Changing an antibody against a UDP-glucose/GDP-mannose dehydrogenase domain

The target was a UDP-glucose/GDP-mannose dehydrogenase N-terminal domain-containing protein from Opisthokonta: MVTKICGIGAGYVGGSTLSVIAKYCPEIQVTIVDISQKLIDQWNSDVLPIYEPGLDEIVHKVRGKNLFFSTDVDNAIDQAEVIFISVDTPTKKYGMGQVSI

The starting antibody Fv, numbered sequentially along each chain, was: VH: EVQLQESGPSLVKPSQTLSLTCSVTGDTKTIPSWSWIRKFPGNKLEYMGYISYLEITNYHPSLKSRISITRDTSKNQYYLQLNSVTTEDTATYYCASEDEFVWGAGTTVTVSS VL: DIVLTQSPATLSVTPGDSVSLSCRASQSVRKFLHWYQQKSHESPRLLIKYATTLESGIPSRFSGSGSGTDFTLSINSVETEDFGMYFCQQDSNRIPTFGGGTKLEIK

In silico complex, binder last:
């Protein structure tokens, strides 16, 4: 049974997808990491760095409970049973990328 | 849909510890946290704190020194412990689910000699 | 702590009247303001979440408006089952807080 997930990349896809997982699986610790302290600070603020319908409410409800945004990449990877790797891609012509290891 | 029921003593003496149980039934799989809220005489409501599924707690600052919220997953129960009570702690105590905005029926606790 | 001030404290009306209840926050809570109804000897019942979203199963005569610091719960054509206490609650930051309540009573 998976109990700890790490997402590498706090961009549009990583942030929104893993936040939904945290909402529906309160028993799973979801840690989203990024090297950008600025982006992590935005995810931890009152105004999220991206817009998606319903996302603000989701993050607000689960952040600090089982959803965490951190720059401590090495620790989060060491603890995780599943690692998602996502990258920011332009949304004009292609969908957002998401990978699972 | 979940149902919550508070239980515990209706009378506690000053300086003692108030201990209450929240028993939960129904589908709890998507509930991120469980909270305790109290309503004082005069209808003033105070949020006391919550505990998450991962046992992360968050307490009202005025209560931090004397409150403890815990859970027993095997029994689907959540507990409130409030130490060193005074008559000012007389209230109706509710447990609630944060994500579903659902409250228990409440249990009235009187603190008196 | 964010203080929520509800007004009026008591509102006396006749069934069929339309009413508005006010909740004002001491600082912005954005949309994170919720409205509850509580009748005697019952648990609070959610009416409106996120300032404007009507909870499933709540009659359409209830509506919410506002954002930031100034919020209104409206009841169009009050029915007899609507009498009771109404509370606003914010959970925009670390510690949720509640308003003092408005009692809706029959004139």
């Amino acid at each position: 049974m998976v109990t700890k997930i790490c997402g590498i990349g706090a961009g549009y896809v990583g942030g929104s997808t893993l936040s939904v997982i945290a909402k529906y699986c309160p028993e799973i610790q979801v840690t989203i990491v990024d090297i950008s302290q600025k982006l992590i600070d935005q995810w931890n603020s009152d105004v999220l760095p991206i817009y998606e319908p319903g996302l603000d409410e989701i993050v607000h409800k689960v952040r600090g409970k089982n959803l965490f945004f951190s720059t401590d990449v090495d620790n989060a990877i060491d603890q995780a049973e599943v690692i998602f790797i996502s990258v920011d891609t332009p949304t004009k012509k292609y969908g957002m990328g998401q990978v699972s290891i | 849909e979940v149902q919550l029921q508070e239980s515990g003593p209706s009378l506690v003496k000053p300086s003692q510890t108030l201990s209450l149980t929240c028993s939960v039934t129904g589908d709890t799989k998507t509930i991120p946290s469980w909270s305790w809220i109290r309503k004082f005489p005069g209808n003033k409501l105070e949020y006391m704190g919550y505990i998450s599924y991962l046992e992360i707690t968050n307490y009202h600052p005025s209560l931090k020194s004397r409150i403890s919220i815990t859970r027993d997953t095997s029994k689907n129960q959540y507990y409130l412990q409030l130490n060193s009570v005074t008559t000012e702690d007389t209230a109706t105590y509710y447990c609630a689910s944060e994500d579903e905005f659902v409250w228990g029926a409440g249990t009235t606790v009187t603190v008196s000699s | 702590d964010i203080v929520l001030t509800q007004s009026p404290a008591t509102l006396s009306v006749t069934p069929g009247d339309s009413v508005s209840l006010s909740c004002r926050a001491s600082q912005s809570v954005r949309k994170f303001l919720h409205w509850y109804q509580q009748k005697s000897h019952e648990s609070p019942r959610l009416l409106i979440k996120y300032a404007t979203t009507l909870e499933s199963g709540i009659p359409s005569r209830f509506s919410g408006s506002g954002s930031g610091t100034d919020f209104t719960l409206s009841i169009n054509s009050v029915e007899t089952e609507d009498f009771g206490m109404y509370f606003c609650q914010q959970d925009s930051n670390r510690i949720p807080t509640f308003g003092g309540g408005t009692k809706l009573e029959i004139k």

Every structure and binding effect described here was computed, and none was measured in an experiment.

The first candidate, heavy-chain P32I in CDR-H1, was predicted to boost binding. Proline had touched only target V62, whereas isoleucine also reached P26 and K65. The branched hydrocarbon probably filled this patch better, even though heavy-chain T30 lost touch with target Y24 and light-chain K31 lost its salt bridge to target D56. This became the parent, the design on which further changes were made.

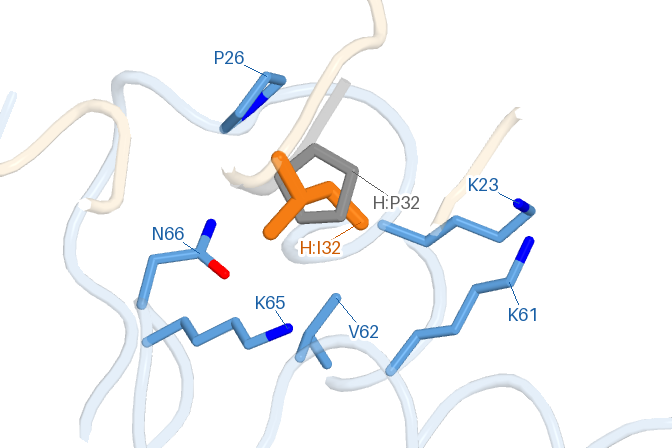
Heavy-chain P32I, with the old side chain gray, the new one orange and target residues, including P26, V62 and K65, blue. Each close-up shows one of several predicted models, with close polar atoms joined by dashes; the description keeps to bonds found in a majority of the models.

With heavy-chain Y50G in CDR-H2 and D99N in CDR-H3, the modelled interaction got much weaker. Y50 had rested against target K65, while D99 had contacted target K61 and hydrogen-bonded to it through the backbone. The candidate could not be placed reliably on the target. Losing either the ring or the negative charge beside these lysines could have been responsible.

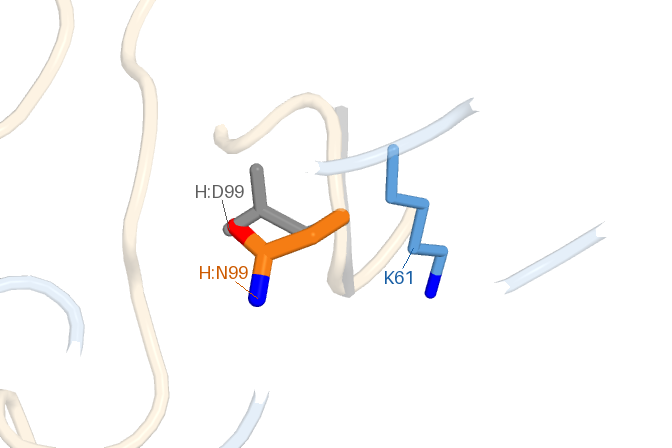
Heavy-chain D99N near target K61, with the candidate laid onto the parent's pose.

Heavy-chain I31L with L54W was expected to be a far weaker binder. Position 31 only grazed target P26 either way. In CDR-H2, L54 had lain against target E27, Q29 and N66. Tryptophan kept those neighbors, reached T3 and K4, and hydrogen-bonded to the P26 backbone, while heavy-chain D99 lost its hold on target K61. The large ring may have shifted the fit, though the contacts did not clearly explain the drop.

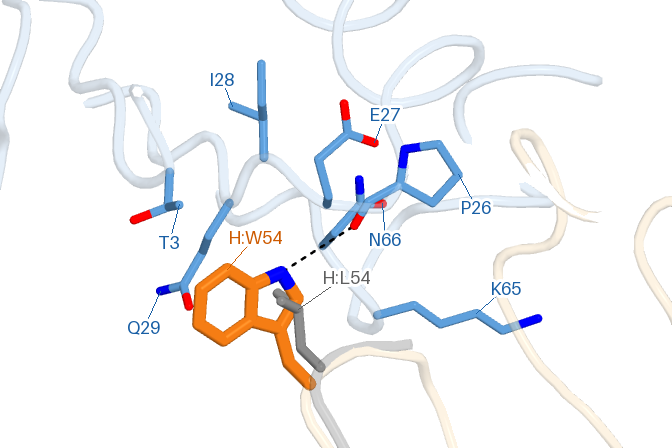
Heavy-chain L54W among target T3, P26, E27, Q29 and N66.

Pairing heavy-chain I31L with I32A was predicted to diminish binding. Position 31 again stayed marginal, but alanine only brushed target P26, V62 and K65, where isoleucine had sat firmly. A methyl group was probably too small for this patch, although the two changes were not separated.

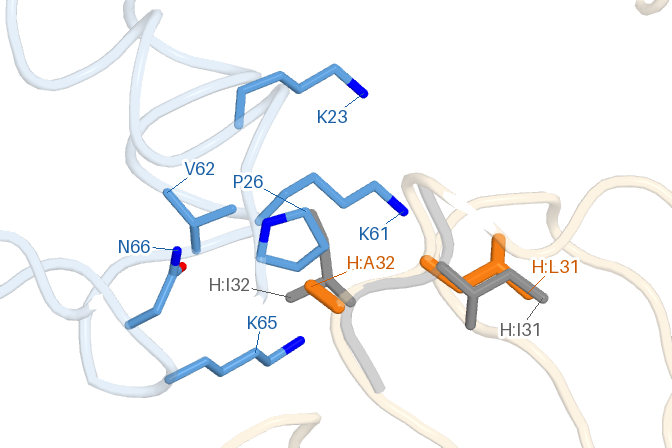
Heavy-chain I32A and I31L near target P26, V62 and K65.

Heavy-chain I56W with light-chain R30H left predicted binding about the same. In CDR-H2, tryptophan stayed against target F68 but left K65. In CDR-L1, histidine touched target D46 and V47, giving up arginine's hydrogen bond to the D46 backbone and salt bridge to D56. New bonds from heavy-chain S52 to the target K65 backbone and from light-chain K31 to target D56 may have compensated. The parent was kept.

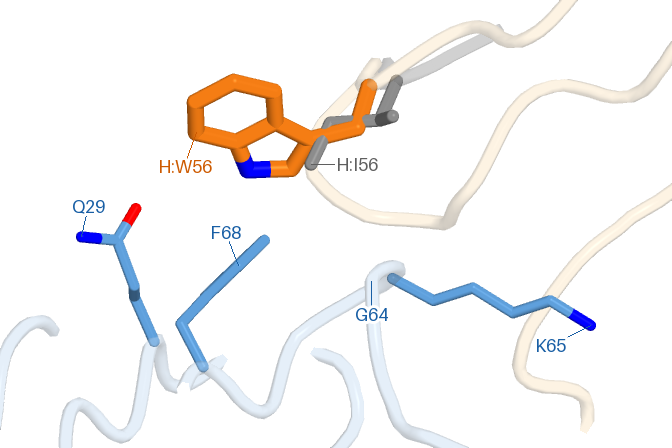
Heavy-chain I56W near target K65 and F68.

Heavy-chain L54Y, on its own, came out far behind in the prediction. Leucine had fitted against target E27, Q29 and N66, but tyrosine gave no dependable binding arrangement. Together with the tryptophan result, this suggested that a bulky aromatic ring did not suit the site.

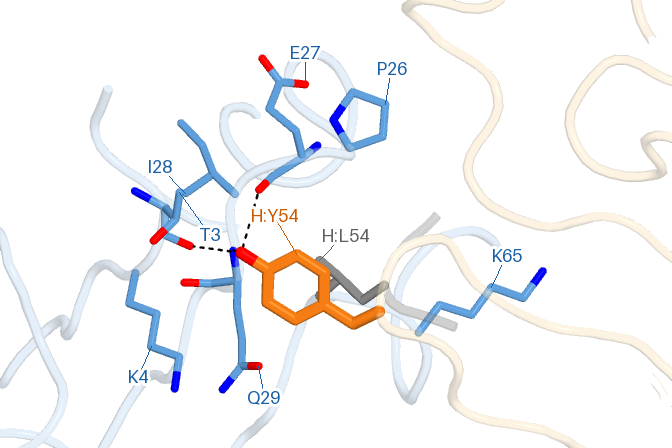
Heavy-chain L54Y beside target P26, E27 and Q29.

The combination of heavy-chain S33T and Y50L was predicted to weaken binding. Both new side chains still touched target K65, but the hydrogen bond from position 33 disappeared, as did a salt bridge from heavy-chain E98. A buried lysine needs polar partners for its charged tip, so contact alone was probably a poor substitute.

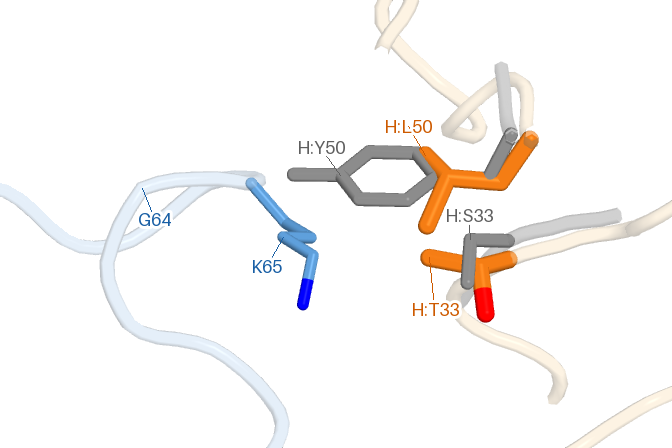
Heavy-chain S33T and Y50L beside target G64 and K65.

The modelled interaction got stronger with heavy-chain F101Y and light-chain K31H. In CDR-H3, phenylalanine had scarcely reached target K61, whereas tyrosine lay against it. In CDR-L1, histidine traded lysine's salt bridge to target E57 for a hydrogen bond while staying in contact. Either change could have supplied the gain, and both were carried into the new parent.

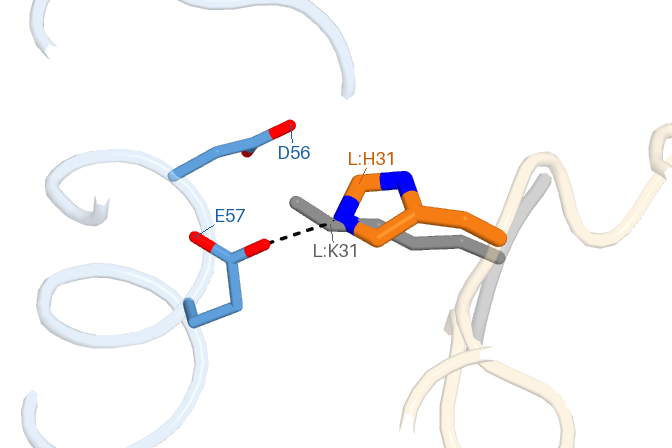
Light-chain K31H near target D56 and E57.

A candidate with heavy-chain I32L and Y101F plus light-chain H31K and P96I came out behind in the prediction. Leucine kept target K23, P26 and V62 but exchanged K65 for K61. F101 slipped away from target K61, K31 returned to its salt bridge with target E57, and position 96 in CDR-L3 remained off the interface. Since the previous gain was undone at the same time, leucine could not be judged alone.

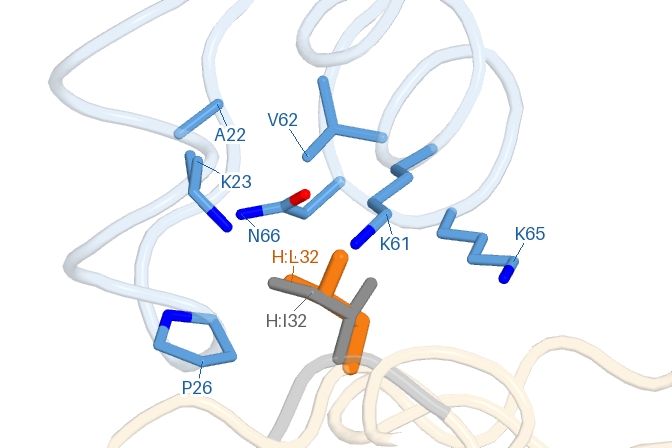
Heavy-chain I32L among target K23, P26, K61, V62 and K65.

Heavy-chain I31V, I32P and Y101F with light-chain H31K were predicted to diminish binding sharply. Valine skimmed target P26 much as isoleucine had. Proline retained only target V62, releasing K23, P26 and K65, while F101 again lost target K61 and K31 again formed its salt bridge to target E57. Reversing all the earlier accepted changes probably accounted for the loss.

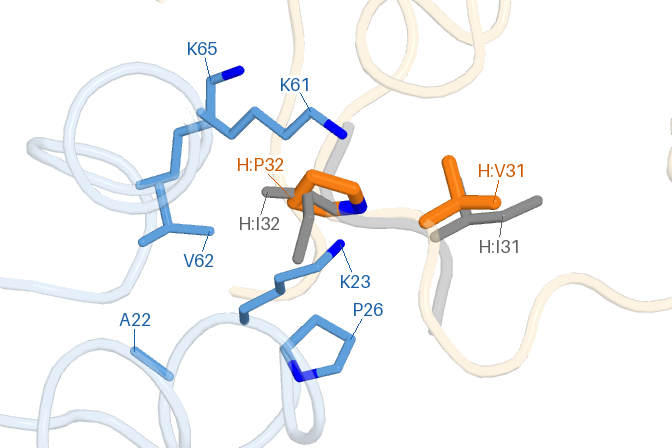
Heavy-chain I32P and I31V near target K23, P26, V62 and K65.

The single change heavy-chain S33Y was predicted to weaken binding greatly. Serine in CDR-H1 had sat against target K65 and hydrogen-bonded to it. With tyrosine, the complex had no trustworthy placement. Both carry a hydroxyl, but tyrosine holds it much farther out, on a ring that probably had no room here.

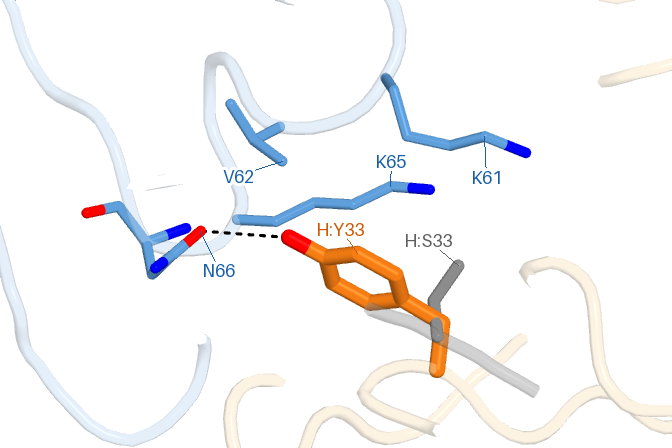
Heavy-chain S33Y near target V62, K65 and N66.

Heavy-chain Y50H together with light-chain F32V, Y50R and S92T was expected to be a much weaker binder. The histidine still met target K65. Valine, however, lost the contacts that phenylalanine had made from CDR-L1 with target D56, E57 and H60, and threonine lost serine's faint touch on D46 and H60. Arginine in CDR-L2 stayed against target E57 and added a salt bridge to D56, but light-chain H31 came off E57 and heavy-chain I32 off target P26. The new charge pair apparently could not offset so much lost contact.

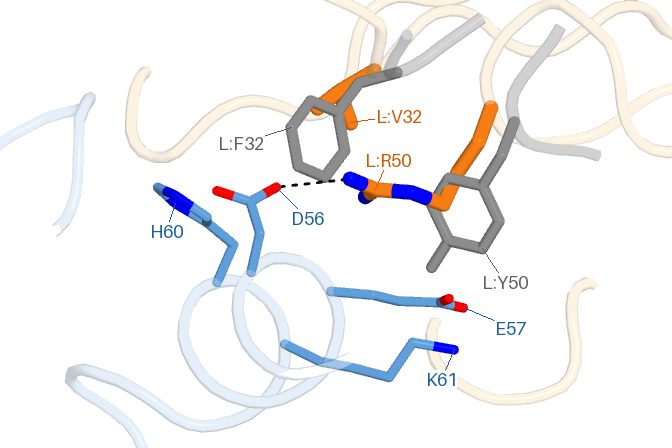
Light-chain Y50R and F32V facing target D56, E57 and H60.

Heavy-chain E55G with light-chain F32Y, D91E and R94G was predicted to strengthen binding. Tyrosine kept a ring against target H60 and, though no longer lying on E57, hydrogen-bonded to both the side chain and backbone of D56. In CDR-L3, D91 had made no lasting contact, but the longer glutamate formed a salt bridge to target K61, and its backbone bonded to H60. Target K61 also gained a hydrogen bond from heavy-chain Y101, and its backbone partner switched from heavy-chain D99 to E98. Positions 55 and 94 stayed away from the target. The new polar bonds offered a plausible explanation, though no change was isolated, and all four entered the parent.

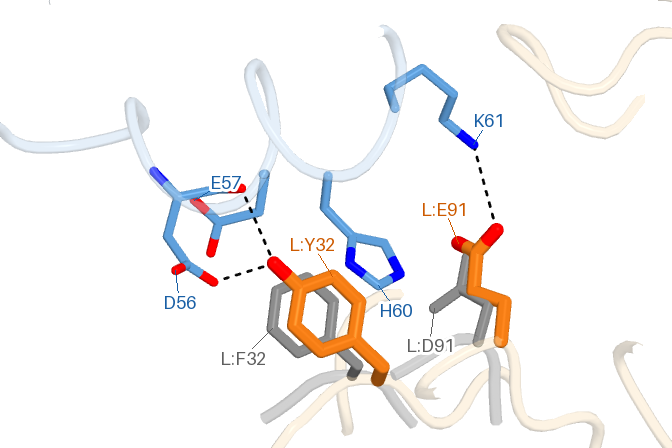
Light-chain F32Y and D91E beside target D56, E57, H60 and K61.

With light-chain H31G and Y50N, the modelled interaction got weaker. Glycine removed histidine's hydrogen bond to target E57, and asparagine hardly reached that residue, against which tyrosine had rested. Shortening both side chains probably left this glutamate without adequate partners.

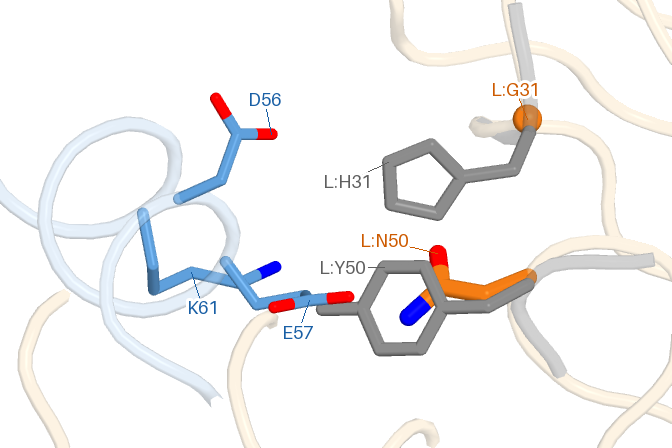
Light-chain Y50N and H31G near target D56, E57 and K61.

Heavy-chain Y50K alone was predicted to diminish binding severely. Tyrosine had lain against target K65, and its replacement left the position of the antibody uncertain. Lysine could have brought like charges together, but glycine, leucine and histidine here had also appeared in losing candidates, so the missing tyrosine itself may have mattered.

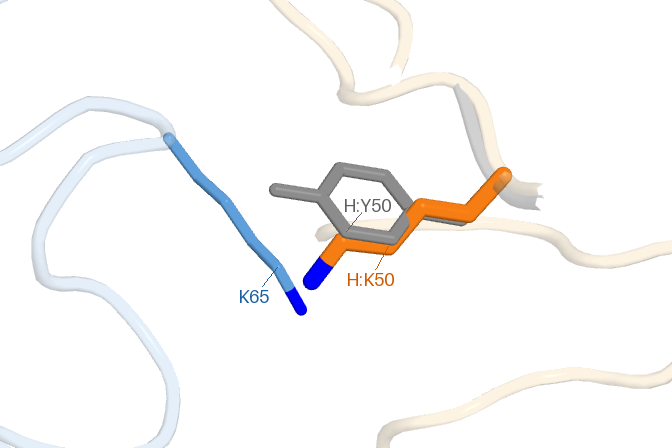
Heavy-chain Y50K near target K65, with the candidate laid onto the parent's pose.

Heavy-chain Y53E with light-chain Y32L came out behind in the prediction. Glutamate in CDR-H2 kept tyrosine's contacts with target P26 and E27, but set one acid beside another. Leucine touched target E57 and H60 yet could not hydrogen-bond to D56. The backbones of light-chain E91 and S92 also released target H60, although light-chain R30 gained a bond to it. Repulsion, lost hydrogen bonds or both could have caused the decline.

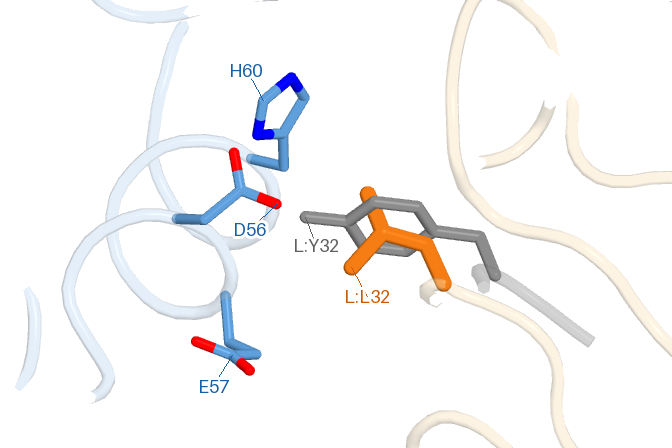
Light-chain Y32L beside target D56, E57 and H60.

Light-chain N93G made no appreciable difference to predicted binding. Asparagine in CDR-L3 had only brushed target D46, and glycine only brushed target H60, so the side chain probably contributed little. The parent was retained.

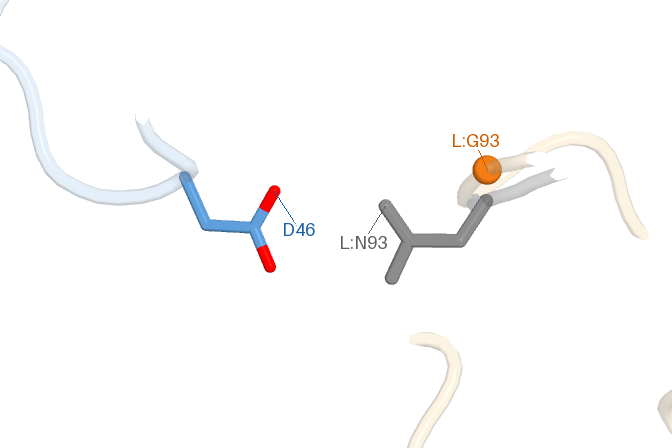
Light-chain N93G near target D46.

The best design thus carried heavy-chain P32I, E55G and F101Y with light-chain K31H, F32Y, D91E and R94G. It was expected to be a far stronger binder than the starting antibody, and its interface was modelled with confidence.

Its sequence was: VH: EVQLQESGPSLVKPSQTLSLTCSVTGDTKTIISWSWIRKFPGNKLEYMGYISYLGITNYHPSLKSRISITRDTSKNQYYLQLNSVTTEDTATYYCASEDEYVWGAGTTVTVSS VL: DIVLTQSPATLSVTPGDSVSLSCRASQSVRHYLHWYQQKSHESPRLLIKYATTLESGIPSRFSGSGSGTDFTLSINSVETEDFGMYFCQQESNGIPTFGGGTKLEIK

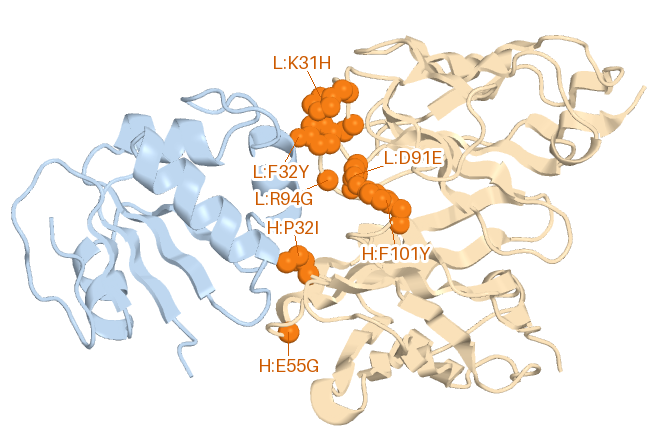
The final complex, with the target pale blue, the antibody pale orange and side chains that differ from the start as orange spheres.

On the heavy chain, the predictions favored a close fit around target K65 and the neighboring loop. That meant isoleucine at 32 against target K23, P26, V62 and K65, a small hydrogen-bonding serine at 33, tyrosine at 50, and leucine at 54 against target E27, Q29 and N66. They disfavored aromatic bulk at 33 or 54, proline or alanine at 32, and every candidate that replaced Y50.

Along the target helix bearing D56, E57, H60 and K61, the predictions favored polar groups long enough to reach a partner, although this evidence came from combined changes. Light-chain Y32 served D56 and H60, light-chain H31 and Y50 served E57, and light-chain E91 and heavy-chain Y101 served K61. Candidates that shortened or removed the rings here fell behind, while light-chain 30 and 93 and heavy-chain 56 appeared more tolerant. Extra bulk or a new salt bridge was not enough in the predictions when existing contacts were lost.